# Reviewing a helical minibinder against an AraC family regulator

A lone tyrosine, set among phenylalanines, aspartates and lysines, marks the binding site on this AraC family transcriptional regulator from Bacteroidota.

Target sequence: MKFKQLLETNFRHQHTVAEYANLLNISSKTLVNHTNDAVLRTPLAIINDRIILEAKRLLLHSSLNVNEIGFQLGFDDASYFVKFFKKQVKRSPTEFRKLVS

Starting binder: SEEEEIEALEKELEEMQKEGNQEYEPAVENAIGFIYIYENALEKGSSKELIDRIVKKVKEAYKEAKEAYDEFMAALAAANQ

A model of the two together, with the target as the first chain:
């Protein structure tokens, strides 16, 4: 699927459905309905899952601090990255690193 | 009516989008996405049970978007004092 290929290349710096819809030359509505019809998920859920997967990898396999990880994943503000991660994972990045290390 | 309620929520979400900010824009975009799913379910003639579940998701996503937007606007107002 073209969306998944674009996601893999761009997820660190493009986080919104509108950005991917633009890259695909379709409307956000079309992209939302395509992913919902295909896999019962919104494109935002798919995008967020990919970002979180990489955040978890960096937490487990690097010595980068939480601020550095947030920056590498395209978050302008480290506190927002922490809120985002906690909402998705139900634990802060620091707590997650402790649990799995 | 339910359709009128959803249209009103969509209008509010679109107004929030005009300002654009990373802190609330994803939540607003998510809520609009569920509205698109709702519209498509109506067009397909989906069951009332499915439509009711989608409406619940729309309302939940709207609440999150509204909270994120209001929190950001309050912080912006405080910073300008």
């Amino acid at each position: 699927m073209k969306f998944k290929q674009l996601l893999e290349t761009n997820f660190r710096h493009q986080h919104t459905v509108a950005e991917y819809a633009n890259l695909l030359n379709i409307s956000s509505k079309t992209l939302v309905n395509h992913t919902n019809d295909a896999v019962l998920r919104t494109p935002l859920a798919i995008i967020n899952d990919r970002i979180i997967l990489e955040a978890k990898r960096l937490l487990l396999h690097s010595s980068l601090n939480v601020n550095e990880i947030g920056f590498q994943l395209g978050f302008d503000d480290a506190s927002y990255f922490v809120k985002f991660f906690k909402k998705q994972v139900k634990r802060s990045p620091t707590e997650f690193r402790k649990l799995v290390s | 009516s339910e359709e009128e309620e959803i249209e009103a929520l969509e209008k509010e979400l679109e107004e929030m989008q005009k300002e654009g900010n990373q802190e609330y824009e994803p939540a607003v975009e998510n809520a609009i996405g569920f509205i698109y799913i709702y519209e498509n379910a109506l067009e397909k003639g989906s069951s009332k049970e499915l439509i009711d579940r989608i409406v619940k998701k729309v309302k939940e996503a709207y609440k999150e978007a509204k909270e994120a937007y209001d929190e950001f606007m309050a912080a912006l107002a405080a910073a300008n004092q």

That tyrosine is target Y80, met by the binder's loop residue Q22. Most other contacts come from the binder's second helix, which passes target T16, V17 and A18, crosses V32 and T42, and forms salt bridges with target K29 and D37. All structures and binding outcomes here are computer predictions, not measurements. Each mutant is built on and compared with the incumbent, the best design so far.

## The second helix and the loop before it

The first mutant is E29F+G33M. Binder E29 rests against target T16 and V17 and hydrogen-bonds to the backbone of V17 and A18, while binder G33 grazes target V32. The result is a far poorer predicted binder, with no reliable placement on the target. Phenylalanine cannot make those hydrogen bonds and methionine may crowd the interface, so either could be responsible.

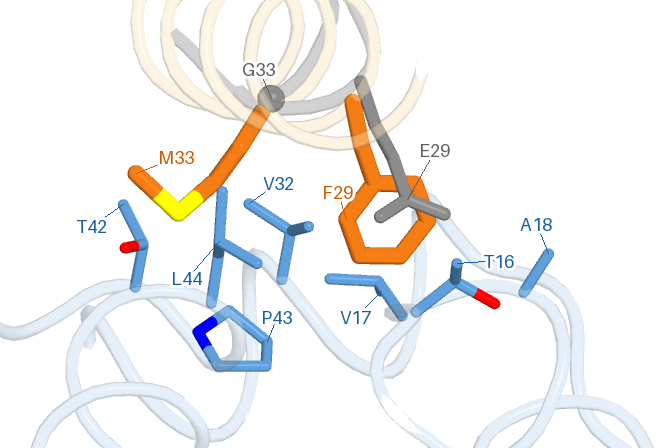
E29F+G33M overlaid on the earlier pose near target T16, V17, A18 and V32, with old side chains gray, new ones orange and target residues blue. The close-ups each come from a single predicted structure, whose polar contacts are dashed; some don't hold up in repeat predictions, and the text doesn't count them.

E19G+Y24L changes a loop residue and an early residue of the second helix, neither in steady contact with the target. The pair is predicted to be helpful and becomes the incumbent. The new residues make no lasting contact either, but binder Q22 now lies against target F75 and D76, giving up its backbone hydrogen bond to Y80. Binder E23 leaves the like charge of target D77 and meets K83. One or both substitutions may let the loop settle differently.

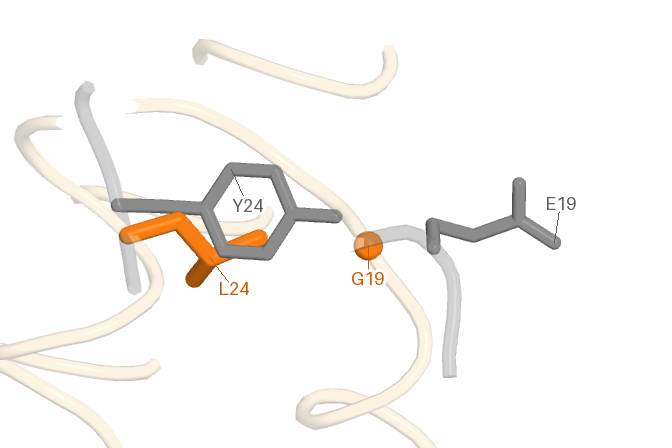
E19G+Y24L, with no target residue near enough to draw.

G33F+I37L replaces the glycine beside target V32 and an isoleucine that leans on target V32 and N36. This mutant is expected to be a much weaker binder, and its position on the target is uncertain. A phenyl ring probably needs more room than glycine leaves, though leucine's different branching may also matter.

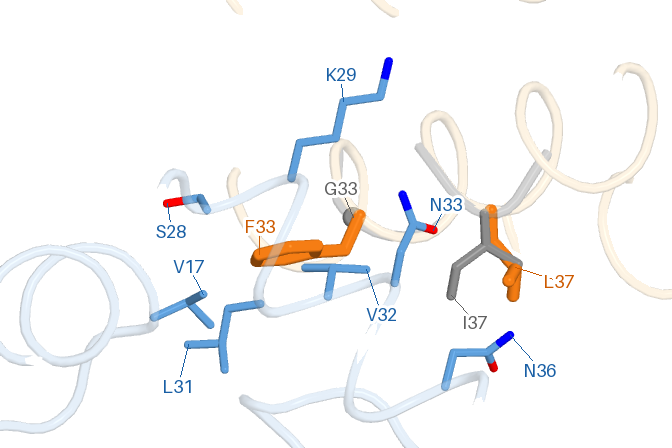
G33F+I37L on the earlier pose, near target V32, N33 and N36.

In E25I+G33A+K56A, the old E25 only brushes target T16, G33 brushes target V32, and K56 in the third helix has no steady partner. The mutant is a better predicted binder, and all three substitutions are kept. Binder I25 now sits against target T16 and A33 against target V32 and T42, while A56 stays out of contact. Alanine plausibly fills a shallow gap and steadies the helix, but its share cannot be separated from the others.

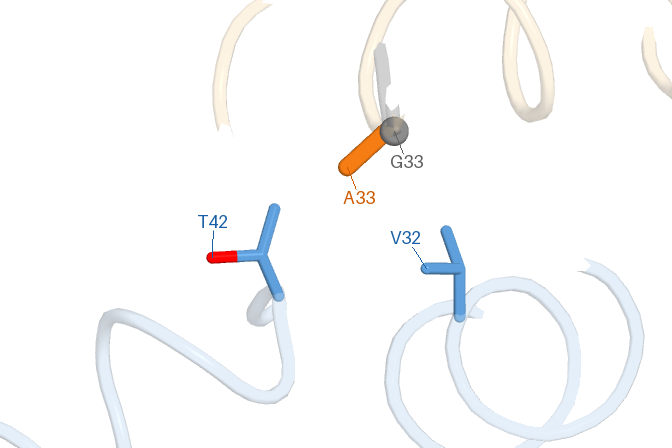
G33A beside target V32 and T42.

## Opposite target T16, V17 and A18

E29M+N30D alters the glutamate bonded to the backbone of target V17 and A18, and the asparagine lying on target L44. The combination is predicted to be very harmful, and no dependable complex emerges. Methionine offers length without a carboxylate, and aspartate brings a charge next to a leucine; both are plausible costs.

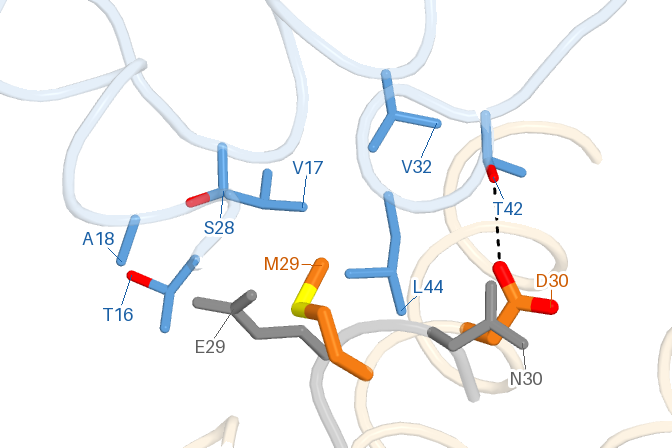
E29M+N30D with target T16, V17, A18 and L44.

E23V+E29G removes two glutamates: E23, now touching target Y80 and salt-bridged to K83, and E29 at the target backbone. A much weaker binder is expected, with no clear docking. Target V17 and A18 lie at the start of a helix, where free backbone NH groups typically welcome a carboxylate. Glycine probably leaves them unpartnered, although the valine could contribute too.

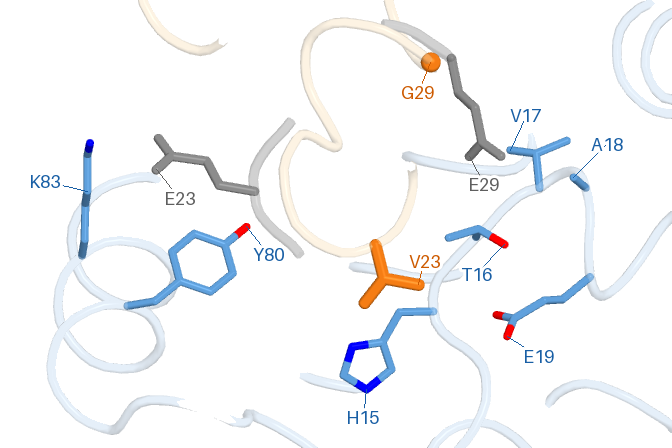
E23V+E29G on the earlier pose, with target V17, A18, Y80 and K83.

E29R+K44Q reverses the charge facing target V17 and A18 and neutralizes the lysine paired with target D37. This is a far poorer predicted binder, whose contacts cannot be assigned. Arginine donates hydrogen bonds where an acceptor seems needed, and glutamine cannot maintain a salt bridge.

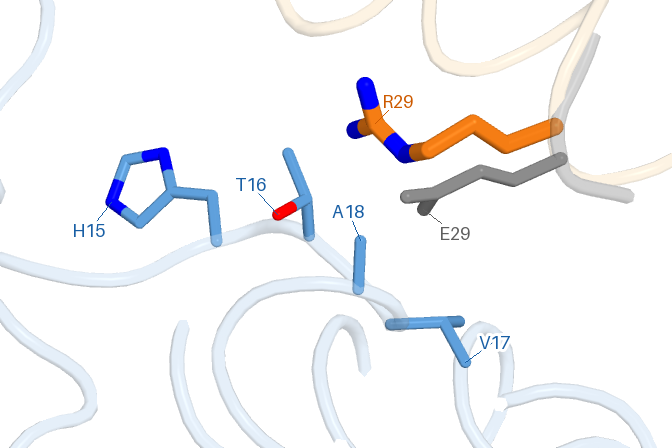
E29R on the earlier pose, facing target H15, T16, V17 and A18.

## Along the length of the binding face

E23K+P26L+I37H spans the helix: E23 meets target Y80 and K83, P26 meets target L44, and I37 meets target V32 and N36. Together the substitutions are predicted to be very harmful. No trustworthy arrangement shows why, but lysine may repel target K83, and leucine and histidine may fit their surfaces less well.

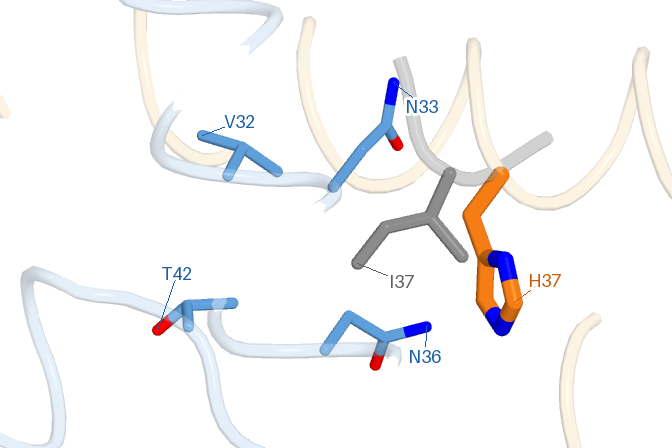
I37H on the earlier pose, among target V32, N33, N36 and T42.

Next is Q22R+E23F+A33M. Binder Q22 hydrogen-bonds to the backbone of target G74 and D76 and touches F75 and Y80. Binder E23 pairs with target K83, and A33 nestles against target V32 and T42. The mutant is expected to be a far weaker binder and finds no settled position. Arginine may not reproduce glutamine's bonds, and methionine may again be too large at position 33.

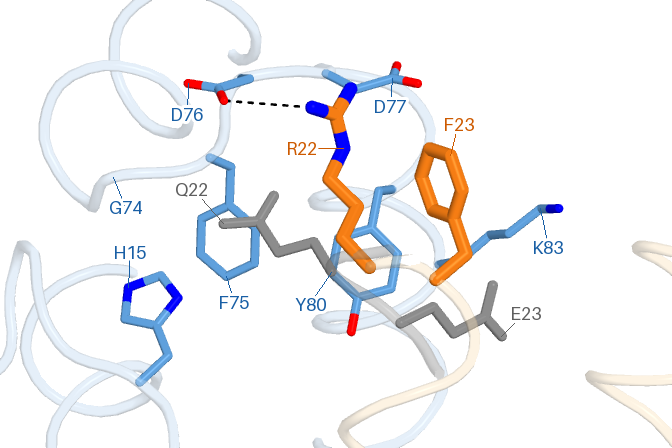
Q22R+E23F near target G74, F75, D76, Y80 and K83.

E29Q+E39D makes two conservative substitutions, one at the backbone of target V17 and A18 and one at the salt bridge to target K29. The outcome is a much poorer predicted binder. Binder Q29 only skims target T16, V17 and A18, D39 has no steady partner, and I25 loses target T16. It seems that an amide cannot stand in for the carboxylate and that aspartate is too short for the bridge, though the relative costs are unknown.

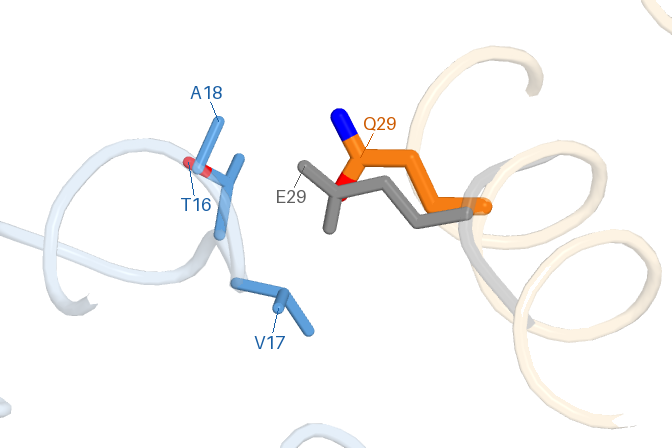
E29Q beside target T16, V17 and A18.

A33L+F34L+Y36K reworks the center, where A33 and F34 share target T42, A33 also touches target V32, and Y36 covers target S28, K29 and V32. The set is predicted to be severely harmful, leaving the binding mode unresolved. Leucine may overfill position 33, and lysine trades a broad ring for a positive charge near target K29.

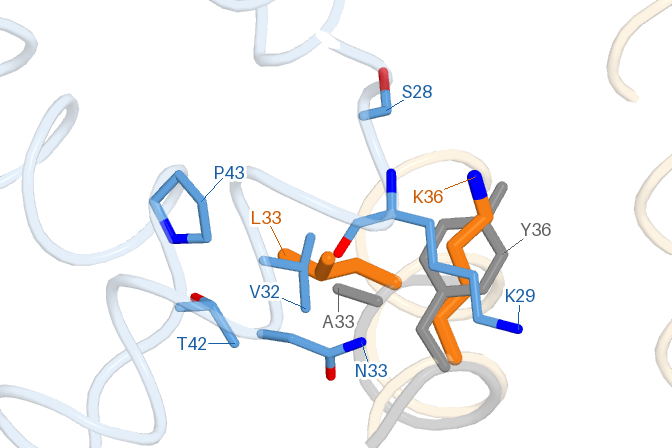
A33L+Y36K on the earlier pose, with target S28, K29, V32 and T42.

E23L+I37G+E39N replaces the residues salt-bridged to target K83 and K29, along with the isoleucine on target V32 and N36. This is expected to be a much weaker binder, with no credible placement. Glycine removes a nonpolar side chain and tends to loosen helices, which may compound the loss of charge pairing.

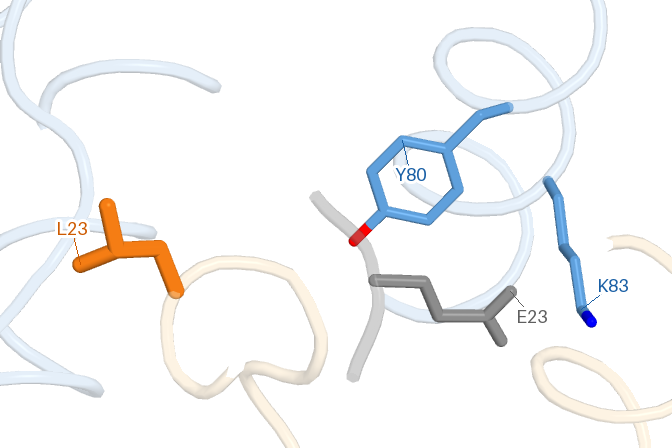
E23L on the earlier pose, next to target Y80 and K83.

E23L+R53L repeats the substitution facing target Y80 and K83, this time with a change to a third-helix arginine that has no steady contact. It is a better predicted binder and becomes the incumbent. Binder L23 lies against target Y80, K83 and F84, and N21 gains target Y80, while I25 slips off target T16 and L53 remains out of contact. Leucine probably suits the aromatic rings and the lysine's hydrocarbon stem well enough to repay the lost salt bridge, although R53L may help indirectly. This also points toward I37G or E39N as the previous mutant's problem.

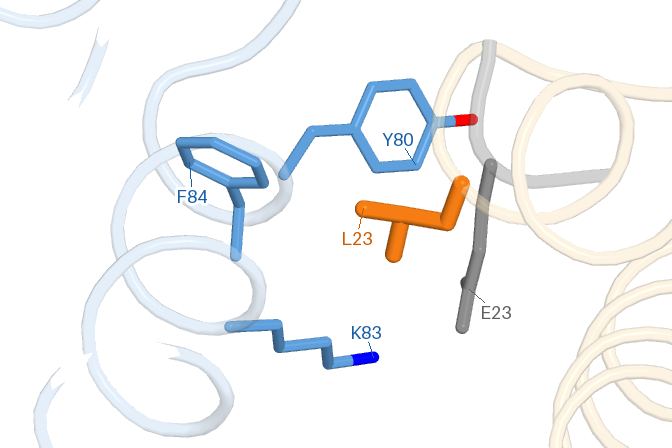
E23L with target Y80, K83 and F84.

## Around target V32 and T42

E29Q+A33K changes the glutamate at target V17 and A18 and the alanine against target V32 and T42. The pair is predicted to be highly harmful, and no convincing complex forms. Glutamine lacks the charge that seems to matter at position 29, and lysine likely forces a long, charged chain into a tight space.

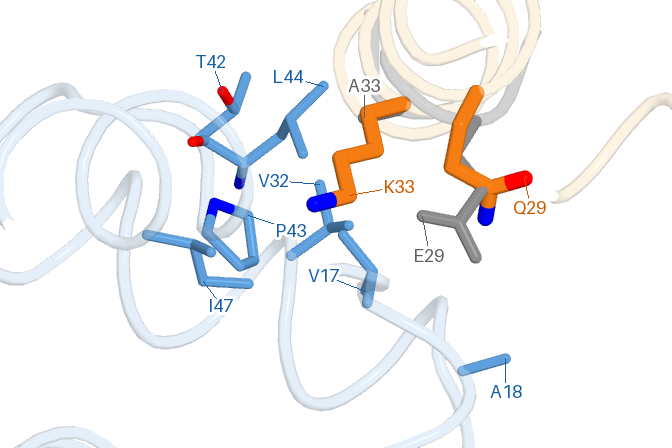
E29Q+A33K on the earlier pose, near target V17, A18, V32 and T42.

I37H+K44L exchanges the isoleucine on target V32 and N36 and the lysine bridged to target D37. A far weaker binder is expected. Binder H37 hydrogen-bonds to the backbone of target R41, and the new leucine has no steady partner. Binder N40 switches from resting on target N33 to hydrogen-bonding with it, and binder L53 reaches target L40. These gains apparently do not make up for the lost nonpolar contact and salt bridge.

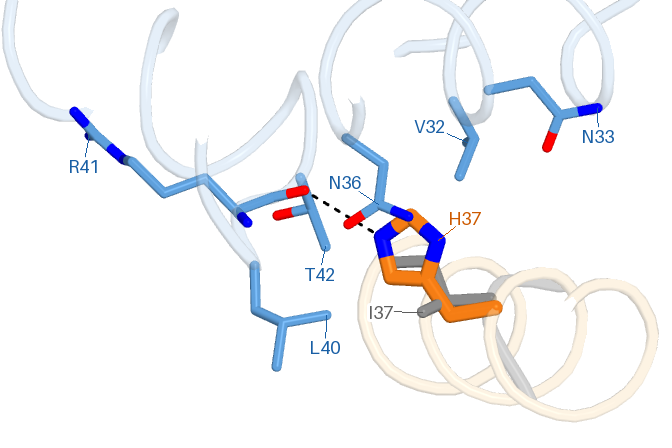
I37H among target V32, N36, L40 and R41.

P26F+Y36S enlarges the residue on target L44 and shrinks the one spread over target S28, K29 and V32. The mutant is a much poorer predicted binder and cannot be placed with confidence. Serine probably leaves the tyrosine's patch uncovered, while phenylalanine may not fit where proline does.

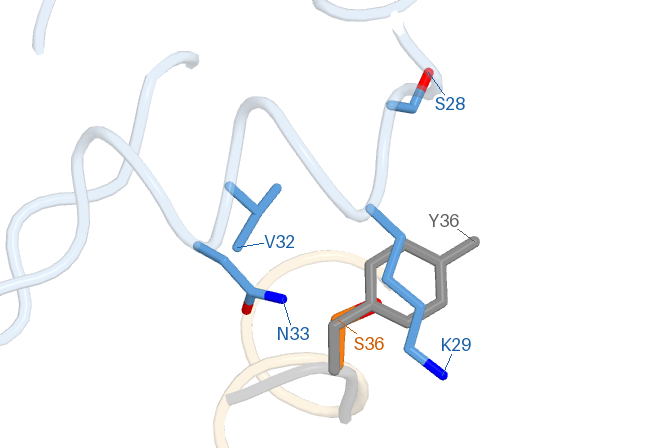
Y36S facing target S28, K29, V32 and N33.

## The patch around target Y80

E10K+L23E+L24F restores glutamate in place of the leucine on target Y80, K83 and F84, and alters two residues without steady contacts. The combination is predicted to be very harmful. Binder E23 keeps only target Y80 and sits near the like charge of target D77. Binder N21 loses target Y80 and Q22 no longer rests on target D76, while K10 and F24 make no lasting contact. The result supports a preference for leucine over glutamate at position 23, though the other substitutions may add to the loss.

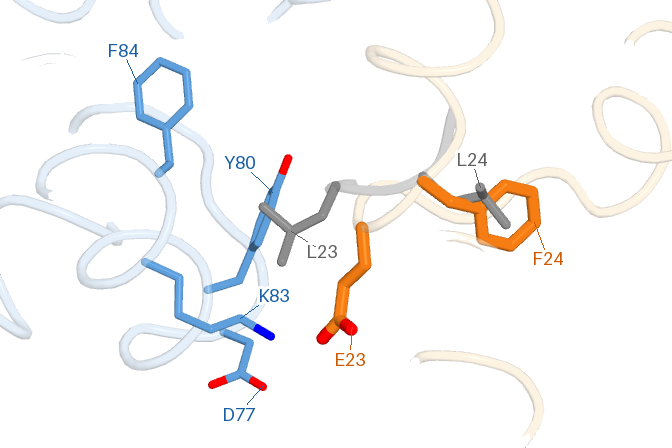
L23E+L24F near target D77, Y80, K83 and F84.

N21S+Q22Y+Y36D changes the asparagine on target Y80, the glutamine bonded to the backbone of target G74 and D76, and the tyrosine over target S28, K29 and V32. It is expected to be a far weaker binder, with no well-defined position. Tyrosine likely cannot mimic glutamine's amide, and aspartate offers little of a ring's surface, even with target K29 nearby.

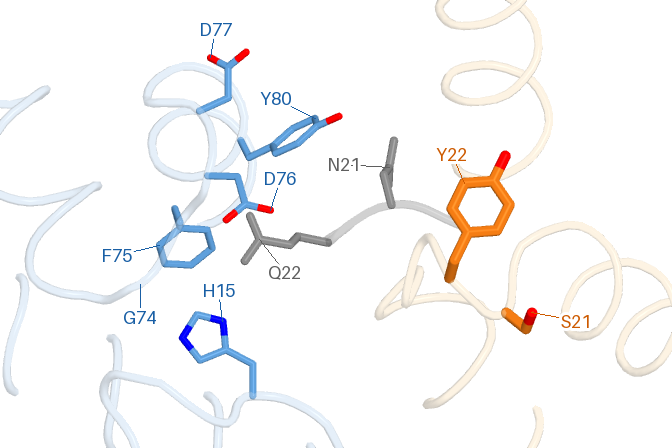
N21S+Q22Y on the earlier pose, with target G74, F75, D76 and Y80.

## The interface as a whole

The best design carries E19G+E23L+Y24L+E25I+G33A+R53L+K56A. It is a far better predicted binder than the starting design, and its interface is modelled with confidence.

Final binder: SEEEEIEALEKELEEMQKGGNQLLIPAVENAIAFIYIYENALEKGSSKELIDLIVAKVKEAYKEAKEAYDEFMAALAAANQ

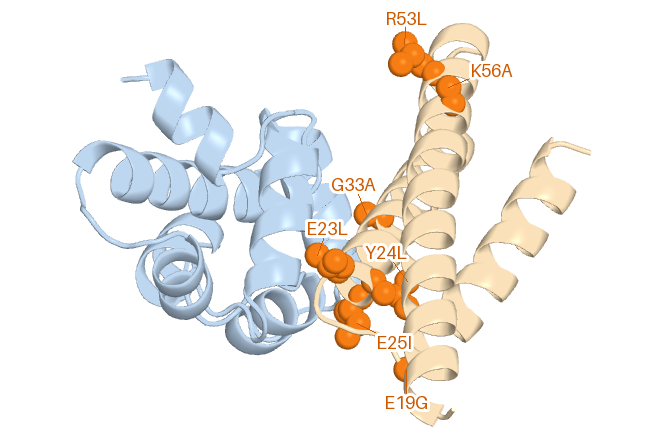
The final complex, with the target pale blue, the binder pale orange and side chains that differ from the start as orange spheres.

The predictions favor a helix that presents E29 to the backbone of target V17 and A18. Every mutant replacing it, even with glutamine, fares much worse, though each carries another substitution. At binder position 33 they favor alanine against target V32 and T42; larger residues appear only in much poorer predicted binders. At the Y80 patch they favor a nonpolar L23 beside Q22, whose amide bonds to the target backbone.

The favored design also keeps binder P26 and N30 on target L44, F34 on target T42, and the large Y36 and I37 around target V32. Binder N30 hydrogen-bonds to target T42, and binder E39, K44 and E71 form salt bridges with target K29, D37 and K83, respectively. The individual value of these contacts is untested.

The predictions argue against losing the carboxylate at binder position 29, adding bulk at 22, 26 or 33, placing charge at 23, and putting small or charged side chains in place of Y36, or small or polar ones in place of I37.